Interviewer: What chemical problem does this site pose for a binder?

Designer: The target, a helix-turn-helix transcriptional regulator from Actinomadura, presents nonpolar side chains mixed with charged ones and exposed backbone. A binder has to cover the greasy parts without leaving polar groups buried and unpaired.

Interviewer: The target sequence is: MVVEPSAARRRLVMEGAVSGRGRLMAHGRVRLDAGKLRRLRLRRGLTVDGLAALTGGRVPARQLWEYEAGRRRCDPARYAQLCRALGVAPPELSEVGIAEAALSDLRHWAGLTADQAAGLLGVSSWSLLRAEREGRLPQGVGRGAFVVAAARAYMCSTRLVEVALRRAESRTTTRN

Our starting minibinder, 70 residues long, is: MSREELREALIRHLIREIPADSGELIELIRRLRRVSSPSSSEARSIRRQIREVIESLILEIDPLYVLVSN

Predicted starting complex, target first:
């Protein structure tokens, strides 16, 4: 069965129509896979309360129930705490694997807010979020230098960053 | 999670993923060798799948190289 190839891309673009401040808040959301979280917790023999305890209460049981139900946004800090508690790398709880990661996924997996990453990359947070959404960099930002800096900051390859930028650009071009 | 913890976790993950994708590639190559007509739709489909797996492998191998290289 062929999944509509642009359905997720169309939804991301529709979310991008929200105000700039709203888009910044929405881009703070990690793509946590609720099913992977539940399966991994069960494989470890943990109740929801047990997993909450392993996070030191930093992720309360009520929030874990909501994550496993797909009803709650997960921020990068909580995501990192879940990964640490379960002993897994960030891609293992993500809706996407390393080969399919968007630029924002790579940033989230590195544990960085947009502000933190922008500082490391020498761009504004607004420009970074735009690059993540649209695959475009502001005038005066060298693409090669950006890709190298992002790969270093996100502990990945320049090829992975470049592919993520191209995917974002393709989504924007396809819609328009 | 500290950067060193993250690095180690990513390495362990990639060490698991790369052999799985390599196994898939090997099986696709074996299937392609068994196709009697290289111009068939089956052969074209298998070649497309091989390209996709190779692309995934490249996108997994490159970060692993970076992580183990310091």
């Amino acid at each position: 069965m062929v999944v509509e190839p642009s359905a997720a891309r169309r939804r991301l673009v529709m979310e991008g129509a929200v105000s700039g401040r709203g888009r910044l808040m929405a881009h703070g959301r990690v793509r946590l896979d609720a099913g992977k979280l539940r399966r991994l917790r069960l494989r470890r023999g943990l109740t929801v309360d047990g997993l909450a305890a392993l996070t030191g209460g930093r992720v309360p049981a009520r929030q874990l129930w909501e994550y496993e139900a797909g009803r709650r946004r997960c921020d990068p800090a909580r995501y990192a705490q879940l990964c640490r508690a379960l002993g897994v790398a960030p891609p293992e709880l993500s809706e996407v694997g390393i080969a399919e990661a968007a630029l924002s996924d790579l940033r989230h997996w590195a544990g960085l807010t947009a502000d933190q990453a922008a500082g490391l990359l020498g761009v504004s947070s607004w420009s970074l979020l735009r690059a993540e959404r649209e695959g475009r960099l502001p005038q005066g930002v060298g693409r090669g230098a950006f890709v190298v800096a992002a790969a270093r900051a996100y502990m990945c390859s320049t090829r992975l960053v470049e592919v993520a930028l191209r995917r974002a650009e393709s989504r924007t071009t396809t819609r328009n | 999670m500290s950067r060193e913890e993250l690095r180690e976790a990513l390495i362990r993950h990639l060490i698991r993923e790369i052999p799985a994708d390599s196994g898939e590639l090997i099986e696709l190559i074996r299937r392609l060798r068994r196709v009697s007509s290289p111009s068939s739709s089956e052969a074209r489909s298998i070649r497309r799948q091989i390209r996709e797996v190779i692309e995934s492998l490249i996108l997994e191998i490159d970060p692993l190289y970076v992580l183990v290289s310091n």

What kind of evidence do we have?

Designer: Every structure and outcome here comes from a predictive model, and no binding has been measured. Each design edits the best binder so far, which we call the baseline.

Interviewer: Take R3->N + L10->H + L14->I. What do the original residues touch?

Designer: All lie in the binder's first helix. R3 hydrogen-bonds to the backbone of target R152 and A153 and rests against M155, while L10 meets target P91 and L14 meets target I98. The design ranks far lower, and the model cannot place it reliably. Lost hydrogen bonds or a polar histidine on a nonpolar patch could be responsible, but the edits cannot be separated.

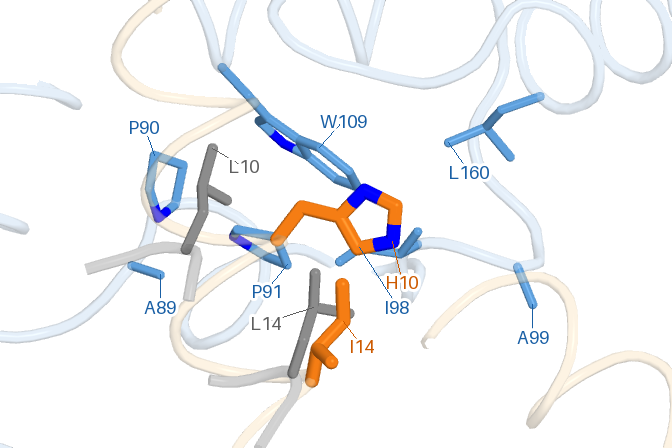
L10->H + L14->I overlaid on the baseline pose near target P91 and I98, with old side chains gray, new ones orange and target residues blue. In every panel, a dashed line is a polar contact in that particular model; the description keeps to bonds found in a majority of the models.

Interviewer: What about L6->N?

Designer: L6, in the first helix, nestles against target P90, A110 and M155. Predicted affinity falls sharply, and no dependable pose emerges. Asparagine is close to leucine in size, so the likely trouble is a polar amide in nonpolar surroundings.

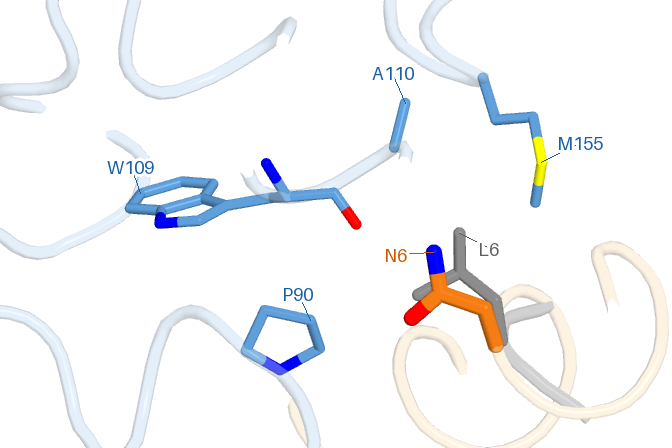
L6->N overlaid on the baseline pose, with target P90, W109, A110 and M155.

Interviewer: And A9->V + L10->F + I58->W?

Designer: A9 touches target A89, L10 touches target P91, and I58, in the second helix, leans on target R159. This design is much less likely to bind, by the model, and its placement is uncertain. Every side chain grows, so crowding is plausible, though no single edit can be blamed.

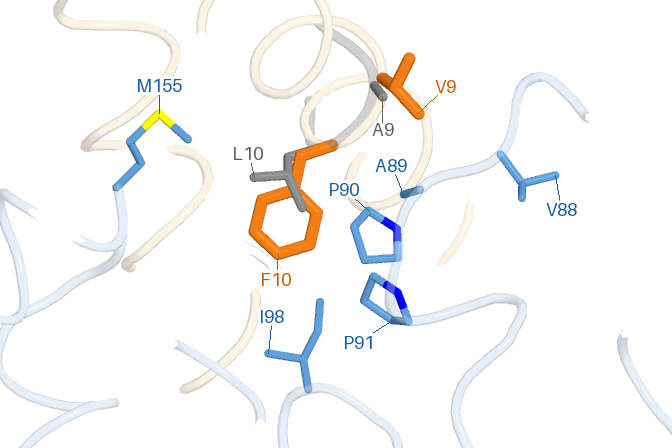
A9->V + L10->F near target V88, A89, P90 and P91.

Interviewer: How does D62->Y fare?

Designer: D62, in the second helix, forms a salt bridge with target R159. The design ranks far lower, with no trustworthy pose, so the starting binder remains the baseline. Tyrosine removes the negative charge and adds bulk, and either could upset the fit.

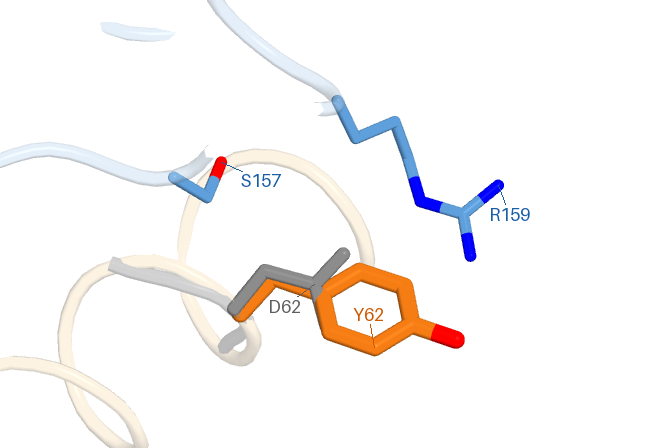
D62->Y overlaid on the baseline pose beside target S157 and R159.

Interviewer: What happens with P63->Q?

Designer: P63, in the second helix, only grazes target I98, C156, S157 and L160. Predicted affinity rises, and this becomes the baseline. Q63 hydrogen-bonds to the backbone of target M155 and S157 and fits against C156 and L160, while binder D62 gains contact with target S157. The amide probably helps by giving that loop's backbone a partner.

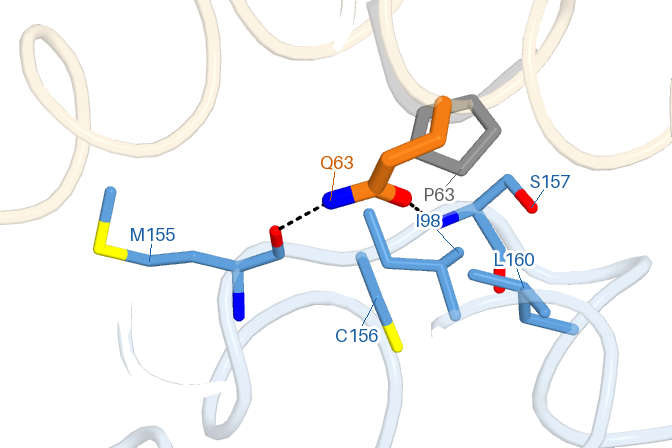
P63->Q with target I98, M155, C156, S157 and L160.

Interviewer: And I58->Q?

Designer: I58 lies against target R159. The ranking is about the same, so the baseline stands. Q58 hardly reaches that arginine, which suggests the isoleucine's contact contributes little.

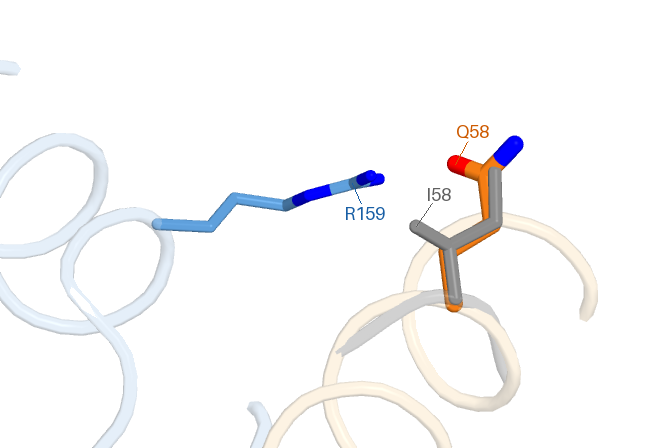
I58->Q beside target R159.

Interviewer: What does Q63->A do?

Designer: It replaces the glutamine bonded to the backbone of target M155 and S157. The design ranks lower, and Q63 stays. A63 loses those bonds and merely brushes target I98, S157 and L160. Since alanine suits a helix well, glutamine's advantage seems to involve its side chain, beyond simply removing proline.

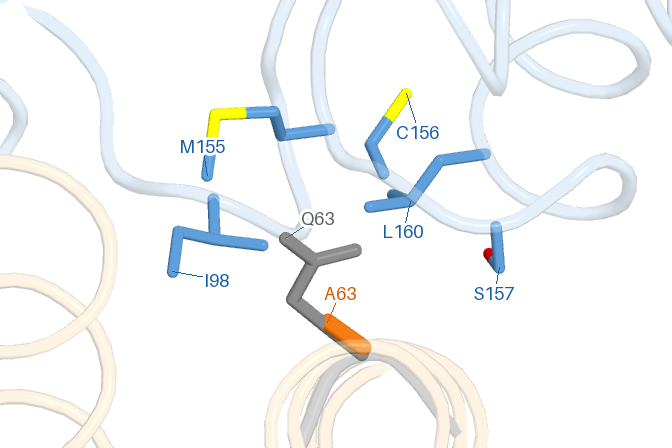
Q63->A with target I98, M155, S157 and L160.

Interviewer: How about R7->K?

Designer: In the baseline, R7 of the first helix just skims target M155. Predicted affinity is essentially unchanged, and the edit is not kept. K7 makes fuller contact with that methionine, but either long, positive side chain apparently serves.

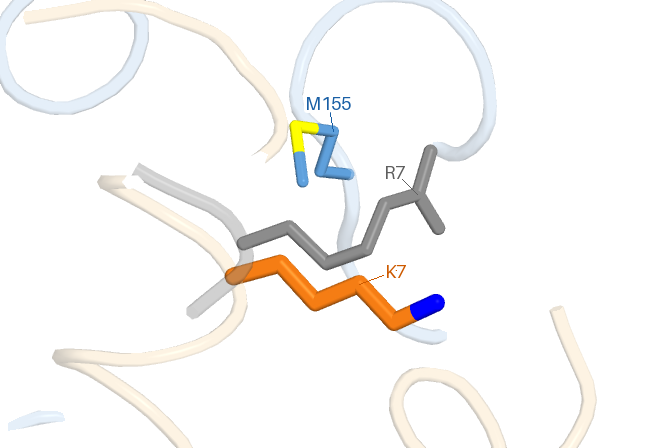
R7->K beside target M155.

Interviewer: Consider A9->L + L10->W + H13->Y.

Designer: Along the first helix, A9 meets target A89, L10 meets target P91, and H13 covers target A89, P91 and E92. The design is more likely to bind, by the model, and all three edits enter the baseline. L9 spreads over target G87, V88 and A89. W10 reaches target P90, P91, I98 and W109, while Y13 keeps the histidine's partners. Target I98 also loses binder L14 and gains binder E60.

Broader nonpolar coverage may explain the gain, but the credit belongs to the set. The earlier design containing F10 ranks far lower with different companion edits, so an aromatic ring there is no guarantee.

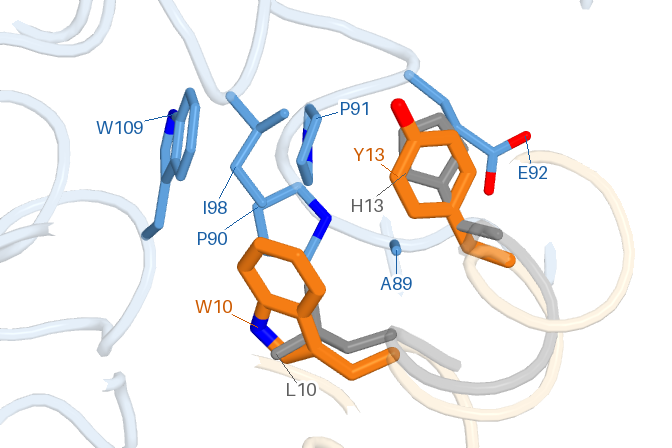
L10->W + H13->Y with target A89, P90, P91, E92, I98 and W109.

Interviewer: What about V66->T?

Designer: V66, in the second helix, sits against target C156 and S157. The design ranks about level, and valine stays. T66 keeps only the serine contact. Threonine's similar branched shape may be why it is tolerated.

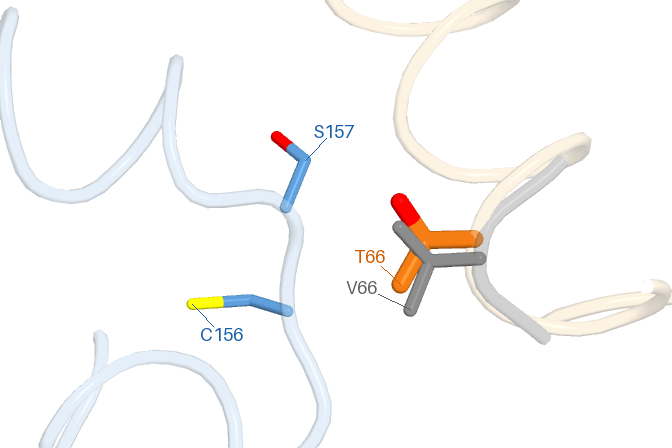
V66->T beside target C156 and S157.

Interviewer: And L6->P + R12->M + Y13->F?

Designer: In the first helix, L6 contacts target P90 and M155, R12 grazes target G87, and Y13 covers target A89, P91 and E92. Predicted affinity falls, so the baseline holds. F13 retains the tyrosine's partners, but neither P6 nor M12 keeps a consistent contact. Proline is a reasonable suspect, since it gives up leucine's packing and can distort a helix, though this design does not isolate it.

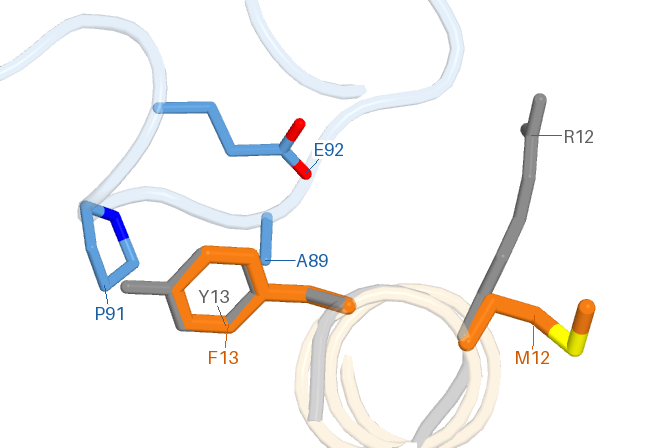
R12->M + Y13->F near target A89, P91 and E92, with the old binder overlaid on the new pose.

Interviewer: What comes of E52->F?

Designer: E52, in the second helix, has no lasting contact with the target. The design is about as likely to bind, by the model, and is not carried forward. F52 does reach the target's R10, M14, A99 and E100, so the contacts alone do not explain the flat result.

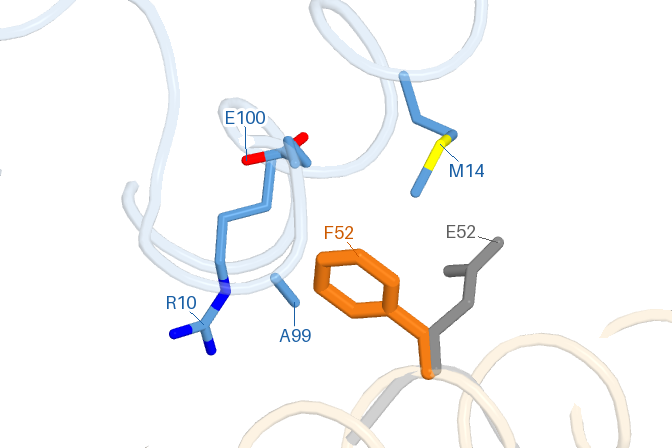
E52->F near target R10, M14, A99 and E100, with the old binder overlaid on the new pose.

Interviewer: How does E5->F + L59->A + L67->M compare?

Designer: E5, in the first helix, forms a salt bridge with target R84. In the second, L59 touches target A99, R159 and L160, and L67 brushes target M155. The ranking hardly moves, and none of the edits is kept. F5 rests on target R84 without the charge pairing, A59 meets target I98 and A99, and M67 settles against target M155. The lost interactions may be minor, or gains and losses may cancel.

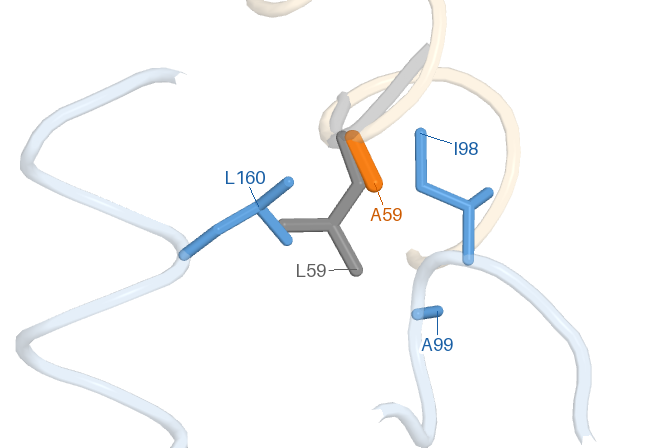
L59->A near target I98, A99 and L160, with the old binder overlaid on the new pose.

Interviewer: And L67->Q?

Designer: L67 has only that glancing contact with target M155. Predicted affinity holds steady, leaving the baseline in place. Q67 hydrogen-bonds to the methionine's backbone, while binder Q63 loses contact with target L160. The new bond may only repay the cost of taking the amide out of water.

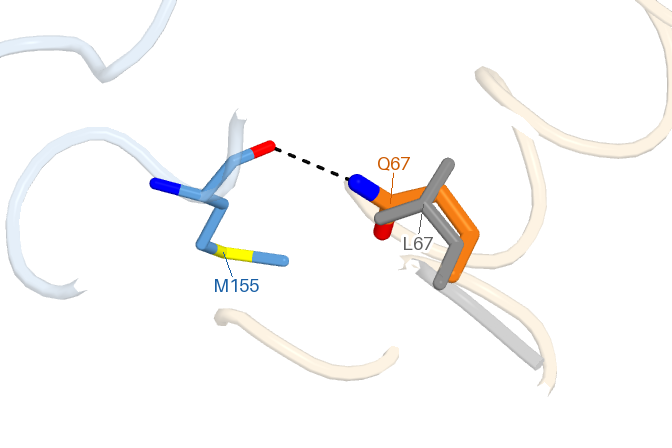
L67->Q beside target M155.

Interviewer: What does R16->S change?

Designer: R16, in the first helix, makes a salt bridge with target E92. The design ranks much the same, and arginine stays. S16 has no stable contact, so this bridge looks dispensable, perhaps because water readily replaces it.

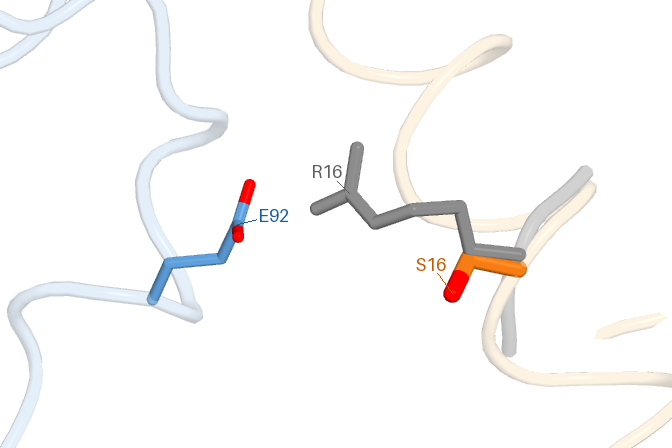
R16->S with target E92.

Interviewer: And I58->H?

Designer: I58 still leans on target R159. Predicted affinity shows no clear change, and the edit is not adopted. H58 keeps the contact and adds a hydrogen bond to that arginine, while binder E5 loses its packing against target R84. With isoleucine, glutamine and histidine faring alike, the position seems tolerant of medium-sized side chains.

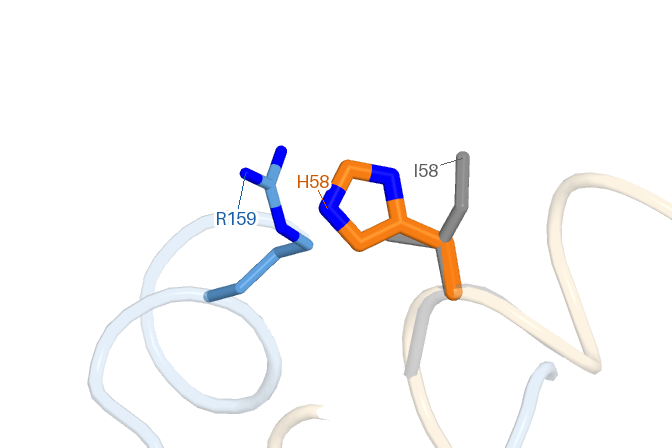
I58->H beside target R159, with the old binder overlaid on the new pose.

Interviewer: Which design is best overall?

Designer: The one carrying A9->L + L10->W + H13->Y + P63->Q. It ranks far higher than the start, and the model is confident in its interface. Its sequence is: MSREELRELWIRYLIREIPADSGELIELIRRLRRVSSPSSSEARSIRRQIREVIESLILEIDQLYVLVSN

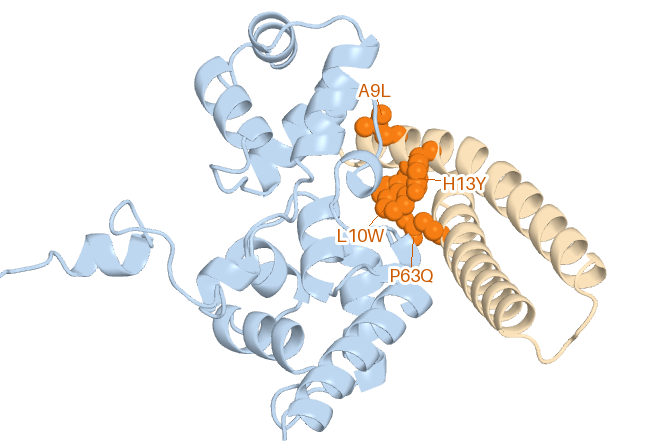
The whole final complex, with the target pale blue, the binder pale orange and the side chains from A9->L + L10->W + H13->Y + P63->Q as orange spheres.

Interviewer: So what does this target want from a binder?

Designer: On the binder's first helix, the predictions favor a broad hydrophobic face: leucine at position 6 against target P90 and M155, and L9, W10 and Y13 together covering target G87 through E92 and reaching I98 and W109. On the second helix, they favor glutamine at 63, bonding to the backbone of target M155 and S157, and aspartate at 62, pairing with target R159. Binder R3 also bonds to target backbone and is prudent to keep, although it is never edited alone.

The predictions argue against asparagine at 6, tyrosine at 62, and alanine or proline at 63. Proline at 6 is suspect too, with less certainty. Binder positions 7, 16, 52, 58, 66 and 67 tolerate the single edits described, but added contacts there bring no clear rise in predicted affinity.